# Nanobody mutations against a Deinococcus receiver domain

The binder covered a mostly helical surface and its adjoining loops on the target, a receiver domain (REC) from Deinococcus. Exposed leucines lay there among charged side chains.

Target sequence: MLPPPPTLSGTARRPLQVLLIDDNLADLLLAREAFAALGEQVGLTSYRSGGAALQALGQANAALPDVVLLDVNMPGLNGFEVLSTLKSDARLRPIPVVMLTTSGSREDVREAYARRANAYLLKSGDFGEFCADIRGFVQFWAGSELPH

Starting nanobody (VHH) sequence: DVQLVESGGGSVQAGGSLRLSCAASGKTSSIKVMGWFRQAPGKEREGVAAGVTSSGTTYYADSVKGRFTVSLDNAENTVYLQMNSLKPEDTALYYCAANVRGYRGNRGRDGFDYWGQGTQVTVSS

Predicted starting complex, target first:
């Protein structure tokens, strides 16, 4: 016997706005494909460099994403540097940042959380598994109470 | 286990057009993304245009948008790059590339596993 908790509103919510930052062209295209399969559940904006993303977010009238999906290994400003910059800005700091990487090393995971990442996801090598991971990611964050 | 052969390079006057082709052979059913990169002397290699084989989702560099078109022929395992309104700045060695491993993350190769030898495009003023 276990009545469910009180239901949250069942009304459709606005699409989850995801900002993806990943310099890897093939990965970025495959990610766009996986997000597109979710249709109106998600809006995706993507940048191939941390610098470009930070510049866009710095604009006075920038539309802020609900959640950032951030690759660790990027040339120039790497993912840890981008993460630290986002968390140092009082306006951007409330935005959840989820790291996305091929590295499962405990050092990288600890570094991400020490810099206030909200989660750390491994990139799957299999595209089907990646699509499932993206569906789960969107379901979790779309069901979350978000600062924006 | 995938071989890529480019063709269609050459010399053309500014304003002209060229069409590059890249035929893939080998285990072509495993290809997820095909695309074009270029490298001019003294510059880093840059992605020009690419497409996802299953859906046709495309990418274009800002410098070529509206002038270049990538298209894929899955039946012939061939990717094309139609280059219109060519400028001297488009002069470069153009490489075809293929991704077969799927989503892998950044390893400094933009995620492409196989590369052609390149075909020269020269645009004179």
């Amino acid at each position: 016997m276990l009545p469910p908790p009180p239901t949250l509103s069942g009304t459709a919510r606005r699409p989850l706005q995801v900002l993806l930052i990943d310099d890897n062209l093939a990965d970025l295209l495959l990610a766009r494909e996986a997000f597109a399969a979710l249709g109106e559940q998600v809006g995706l904006t993507s940048y191939r460099s941390g610098g470009a993303a930070l510049q866009a977010l710095g604009q006075a009238n920038a539309a802020l994403p609900d959640v950032v999906l951030l690759d660790v290994n990027m040339p120039g400003l790497n993912g840890f540097e981008v993460l630290s910059t986002l968390k140092s800005d009082a306006r951007l700091r409330p935005i959840p940042v989820v790291m996305l990487t091929t590295s499962g090393s405990r050092e990288d995971v600890r570094e991400a959380y020490a810099r206030r990442a909200n989660a750390y996801l491994l990139k799957s090598g299999d595209f089907g598994e990646f699509c499932a991971d993206i569906r789960g990611f969107v379901q979790f964050w779309a069901g979350s109470e978000l600062p924006h | 286990d995938v071989q890529l052969v480019e063709s269609g390079g050459g010399s053309v006057q500014a304003g002209g057009s060229l069409r590059l082709s890249c035929a893939a052979s080998g285990k072509t059913s495993s290809i997820k993304v095909m695309g074009w990169f270029r490298q001019a002397p003294g510059k880093e290699r840059e992605g020009v245009a690419a497409g996802v084989t299953s859906s046709g989702t495309t990418y274009y560099a800002d410098s070529v948008k509206g002038r270049f078109t990538v298209s894929l022929d899955n039946a012939e395992n061939t990717v094309y790059l139609q280059m219109n309104s060519l400028k001297p700045e488009d002069t470069a060695l153009y490489y075809c590339a293929a991704n077969v491993r799927g989503y892998r993350g950044n390893r400094g190769r933009d995620g492409f596993d196989y590369w052609g030898q390149g075909t020269q495009v020269t645009v004179s003023s």

All structures and binding effects here were computed, and none was measured. Numbering is sequential along each chain and follows no antibody scheme.

Initially, the binder's CDR2 loop met target L25, L29, E33 and R48, CDR1 touched target L30, and CDR3 reached from target L25 to F130. A script chose the binder mutations, applying each set to the baseline, meaning the best design so far. Mutations were discarded unless described as kept.

Trial 1. Y to L at position 59 (CDR2) was paired with G to N at position 105 (CDR3). The tyrosine had rested against target L25, L29 and R48, while the glycine grazed target N24 and D27. Swapped into the baseline, the pair impaired predicted binding. L59 reached target L28 but not R48, and binder D110 lost its backbone hydrogen bond to target L25. Either loss may have mattered.

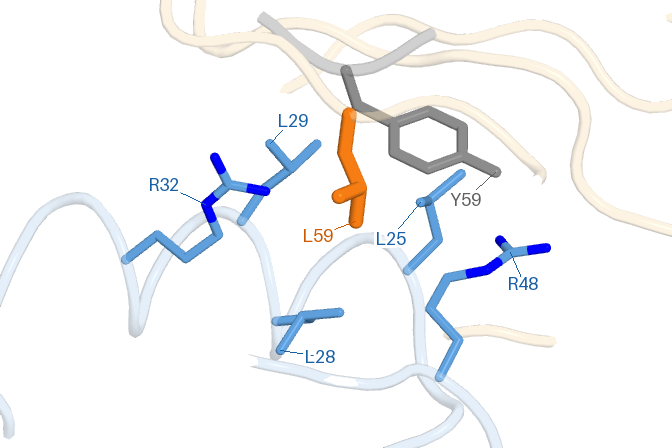
Y to L at position 59 near target L25, L29 and R48, with the old side chain gray, the new one orange and target residues blue. These views use one predicted model apiece and draw its polar contacts as dashes; a bond that most other predictions lack is treated as absent in the text.

Trial 2. The mutations were S to A at position 55 (CDR2) and, in CDR3, G to S at 102, R to T at 104 and D to Y at 110. S55 had hydrogen-bonded to target E33, and G102 and R104 made only glancing contacts. D110 had formed a salt bridge with target R48 and backbone hydrogen bonds with target L25 and A26. The set was likely a wash. Those polar bonds disappeared, but A55 settled against target E33 and binder T57 against target R32. This packing, plus relief of repulsion between D110 and target D23, may have compensated.

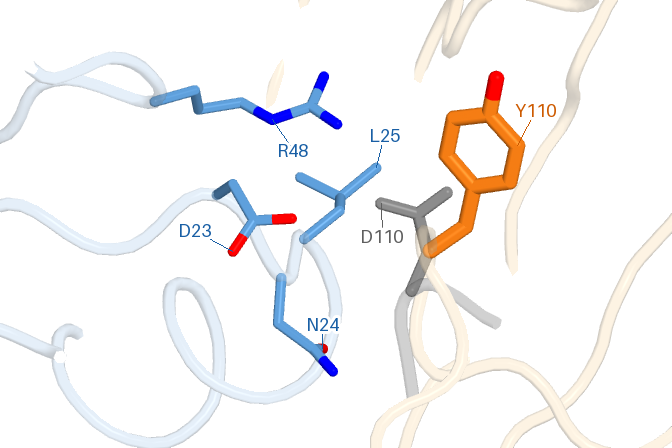
D to Y at position 110, near target D23, L25 and R48.

Trial 3. Y to Q at position 59 came with three CDR3 mutations: N to T at 106, D to P at 110 and F to H at 112. Y59, D110 and F112 had all contacted target L25, and N106 brushed target N24. Our calculations indicated that the set strongly disfavored complex formation. No reliable pose emerged, so contacts could not explain the result.

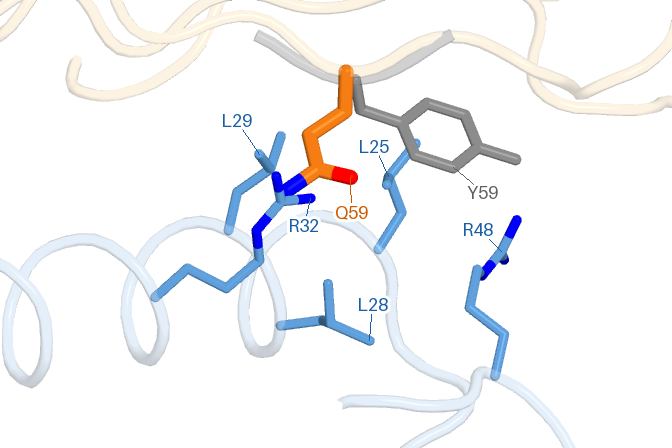
Y to Q at position 59, with the variant laid onto the earlier design's pose, near target L25, L29 and R48.

Trial 4. K to M at position 32 (CDR1) accompanied R to Y at position 101 (CDR3). The old residues had only skimmed target L30 and G125, respectively. We called the pair a predicted winner for binding, and both were kept. M32 lay against target L30 and F127. Y101 contacted target L30, G125, D126, F127 and F130 and hydrogen-bonded to the backbone of target S124. Uncharged, largely nonpolar side chains probably suited this hydrophobic patch, though neither mutation was tested alone.

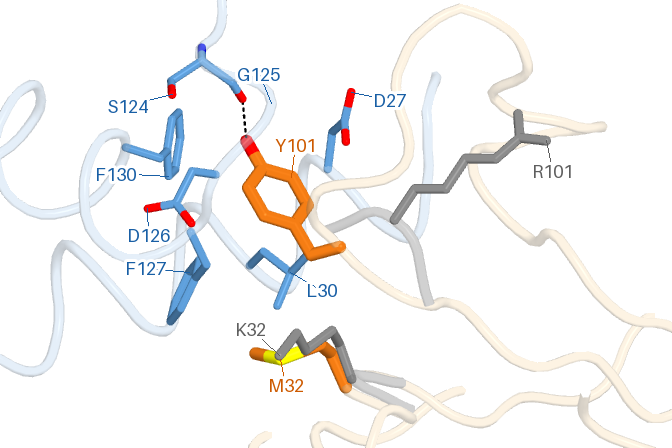
R to Y at position 101 and K to M at 32, near target L30, F127 and F130.

Trial 5. Y to I at position 101 and D to K at position 110 replaced the ring on that patch and the partner of target R48. Carrying both, the binder was predicted to be greatly impaired relative to the baseline. I101 retained only target L30 and F130, and K110 touched target P75. Reduced packing and a positive charge near target R48 were plausible causes.

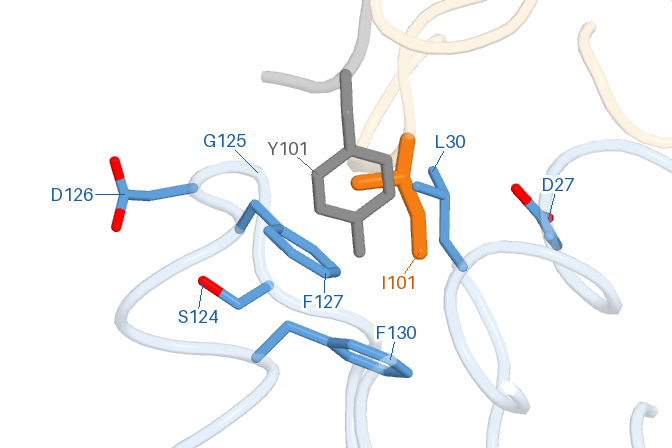
Y to I at position 101, near target L30, S124, F127 and F130.

Trial 6. G to A at position 111 added a methyl group where glycine had lightly touched target N24 and A26. This mutation within CDR3 disfavored modelled binding. A111 pressed on target N24, while binder D110 lost both backbone hydrogen bonds. Glycine's small size or flexibility probably let the loop sit close enough to make them.

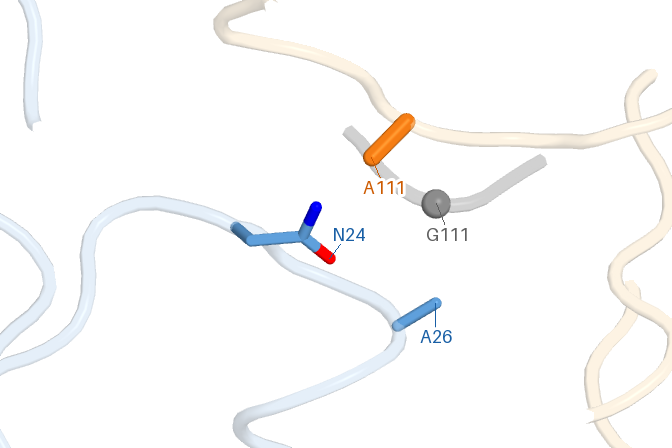
G to A at position 111, near target N24 and A26.

Trial 7. Y to V at position 59 was combined with R to E at position 107 (CDR3). Y59 had spanned target L25, L29 and R48, whereas R107 had no lasting contact. Placed in the baseline, the pair weakened predicted binding. V59 reached only target L29, suggesting that valine was too short.

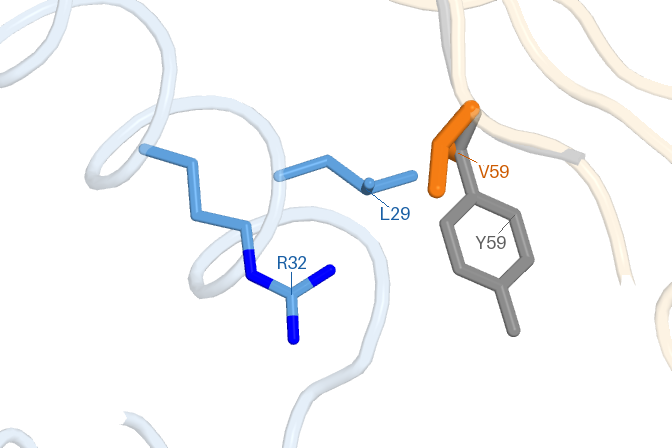
Y to V at position 59, with the old binder laid onto the new pose, near target L29 and R32.

Trial 8. Y to P at position 59 replaced the same tyrosine, this time alone. It was likely a setback. Proline gave up all three contacts and merely grazed target E33. Lost packing probably contributed, and proline may also have distorted the strand.

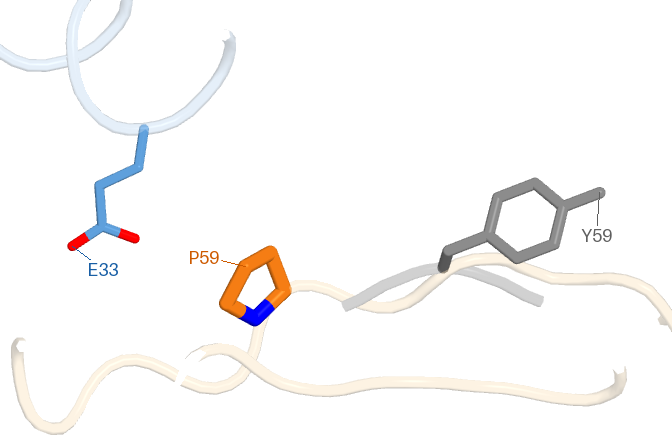
Y to P at position 59, with the old binder laid onto the new pose, near target E33.

Trial 9. D to Y at position 110 and G to W at position 111 altered the segment facing target N24, L25, A26 and R48. Calculations indicated that the pair disfavored complex formation. Y110 held no stable contact, and W111 leaned on target N24. Since Y110 had been tolerated amid other mutations in trial 2, losing the glycine was a reasonable suspect.

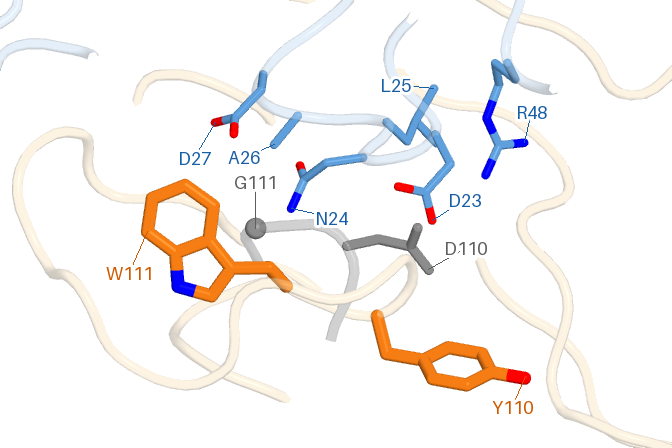
D to Y at position 110 and G to W at 111, near target N24, L25, A26 and R48.

Trial 10. A to S at position 50 and V to F at position 52 both fell in CDR2. A50 had brushed target L25 and L29, and V52 sat against the latter. We judged the pair a predicted loser for binding. S50 only grazed target L29, while F52 spread over target L29, L30 and E33. The contacts did not explain the decline.

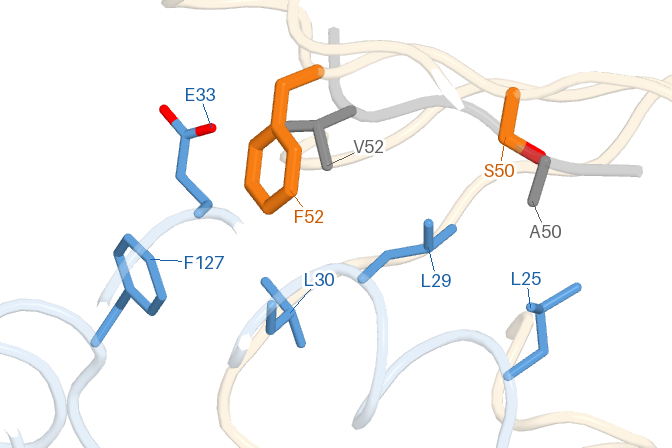
V to F at position 52 and A to S at 50, near target L25, L29, L30 and E33.

Trial 11. The mutations were M to A at position 32, G to T at 102, R to Y at 104 and F to L at 112. M32 had covered target L30 and F127, and F112 target L25 and A26, while the other two touched little. With these, the binder fell far below the baseline in computed binding. A32 and L112 scarcely reached the target, and binder Y101 lost its hydrogen bond. Those losses apparently outweighed new contacts such as Y104 on target G125.

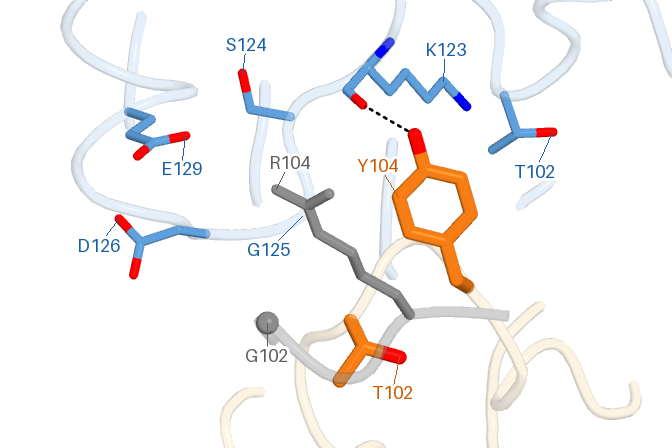
R to Y at position 104 and G to T at 102, near target K123, S124 and G125.

Trial 12. T to I at position 57 replaced a residue hydrogen-bonded to target E33. This mutation within CDR2 favored predicted binding and was kept. I57 lay along target R32 and E33, and binder S54 gained a hydrogen bond to the latter. Isoleucine probably suited the nonpolar stems of these charged residues, leaving serines to satisfy the carboxylate.

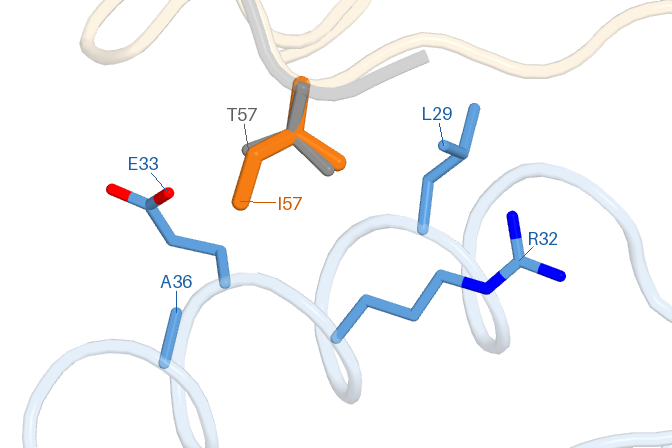
T to I at position 57, near target L29, R32, E33 and A36.

Trial 13. This trial combined I to P at position 57, Y to R at 101, and G to S at both 102 and 111. I57 had covered target R32 and E33, Y101 had filled the hydrophobic patch, and the glycines made slight contacts. Swapped into the baseline, the set severely impaired modelled binding. P57 and R101 made little or no contact, and binder D110 again lost its backbone bonds. New packing by binder Y103 apparently could not offset losses at three sites.

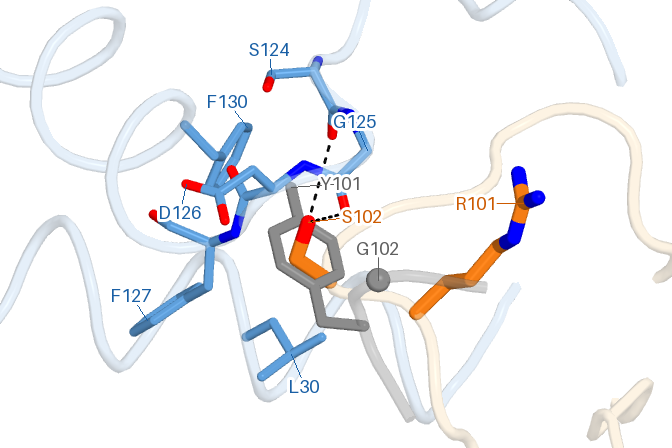
Y to R at position 101 and G to S at 102, near target L30, G125 and F127.

Trial 14. Y to Q at position 59 came with Y to N at 101, D to S at 110 and F to M at 112. Y101 had occupied the patch around target F127, and the others surrounded target L25. The predicted result was a wash. N101 and S110 made only faint contacts, and M112 held target A26. However, Q59 lay against target L25, L28 and L29 and hydrogen-bonded to target R32, while binder Y103 engaged target D27. These gains may have balanced the losses.

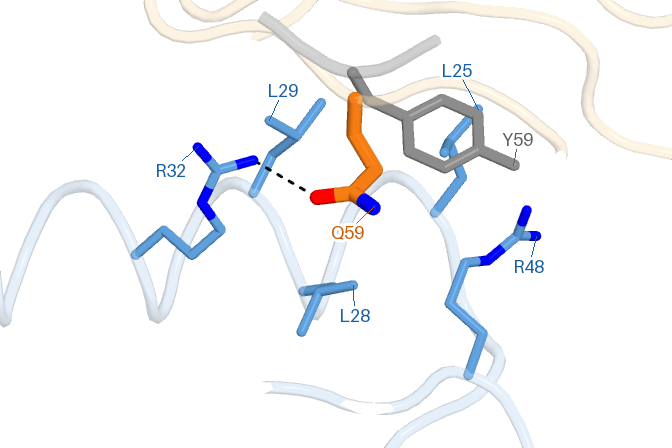
Y to Q at position 59, near target L25, L28, L29 and R32.

Trial 15. The mutations were T to S at position 58 (CDR2) and, in CDR3, N to S at 99, Y to S at 103 and R to D at 109. T58 had skimmed target L29 and R32, and N99 rested on target A26. The other two lacked persistent contacts in this baseline. Carrying all four, the binder improved in predicted binding, and they were kept. S58 gained a backbone hydrogen bond to target R32, while S99 loosened from target A26. The new bond may have helped, but no mutation was isolated.

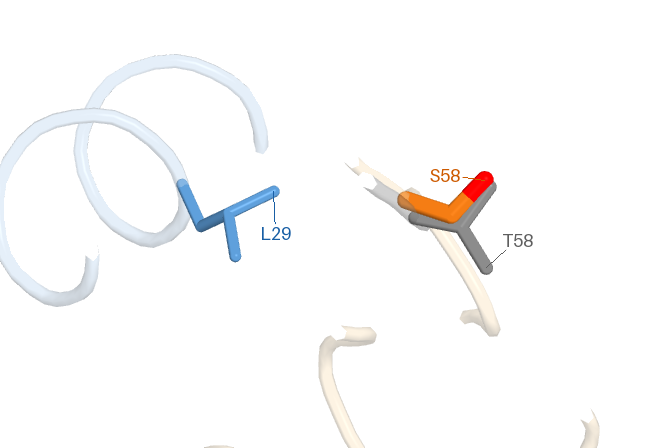
T to S at position 58, near target L29.

Trial 16. S to A at position 54 replaced a serine hydrogen-bonded to target E33. This mutation within CDR2 had a neutral influence on computed binding. A54 only brushed target E33, so the bond seemed dispensable, perhaps because binder S55 supplied another.

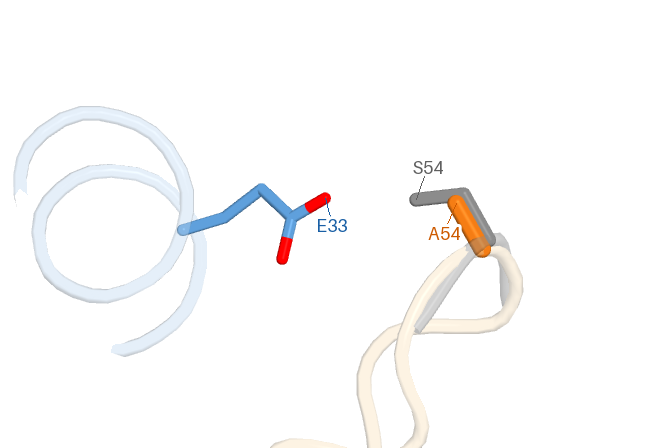
S to A at position 54, near target E33.

Trial 17. S to K at position 55 and Y to P at position 101 replaced a hydrogen-bond partner of target E33 and the ring on the hydrophobic patch. Introduced into the baseline, the pair sharply reduced predicted binding. K55 formed a salt bridge with target E33, but P101 only grazed target G125, and binder S54, I57 and Y59 each lost a contact. Losing the ring while unsettling CDR2 probably outweighed the gains.

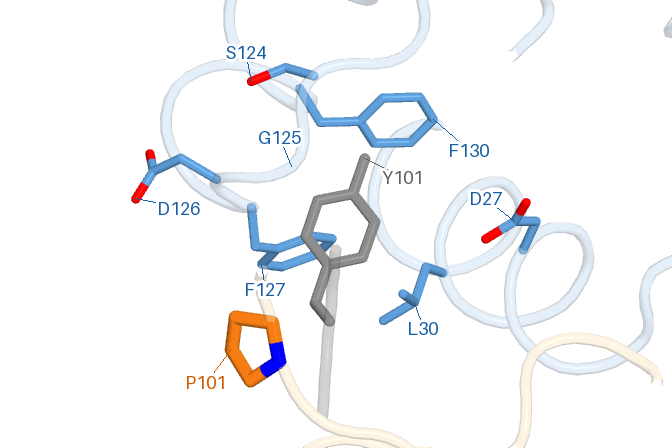
Y to P at position 101, near target L30, G125, F127 and F130.

The best design came from trial 15 and carried the mutations of trials 4, 12 and 15. It was predicted to bind far better than the start, with a confidently modelled interface.

Final sequence: DVQLVESGGGSVQAGGSLRLSCAASGKTSSIMVMGWFRQAPGKEREGVAAGVTSSGISYYADSVKGRFTVSLDNAENTVYLQMNSLKPEDTALYYCAASVYGSRGNRGDDGFDYWGQGTQVTVSS

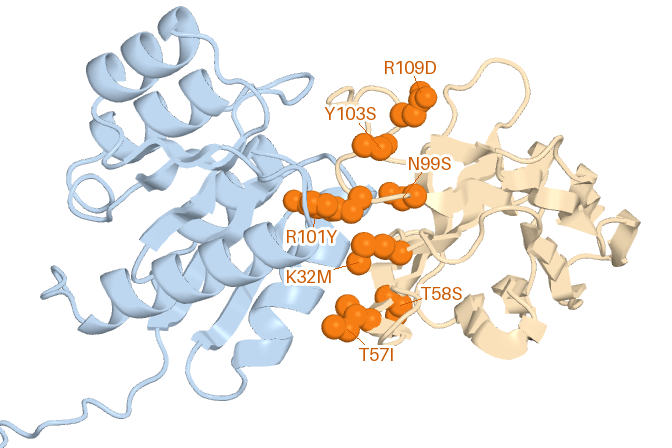
The whole final complex, with the target pale blue, the binder pale orange and side chains that differ from the start as orange spheres.

The predictions favored nonpolar cover for target L30, F127 and F130, supplied by binder M32 and Y101. Along target R32 and E33, they favored isoleucine at binder position 57 with a hydrogen-bond donor nearby. Around target L25, A26, L29 and R48, the interface rested on binder Y59, F112 and D110, with G111 apparently allowing the backbone bonds. Binder Y59, Y101, D110 and F112 were replaced without predicted cost only in sets that gained other contacts. The predictions argued against designs with leucine, valine or proline at binder position 59, a side chain at 111, or smaller residues at both 32 and 112.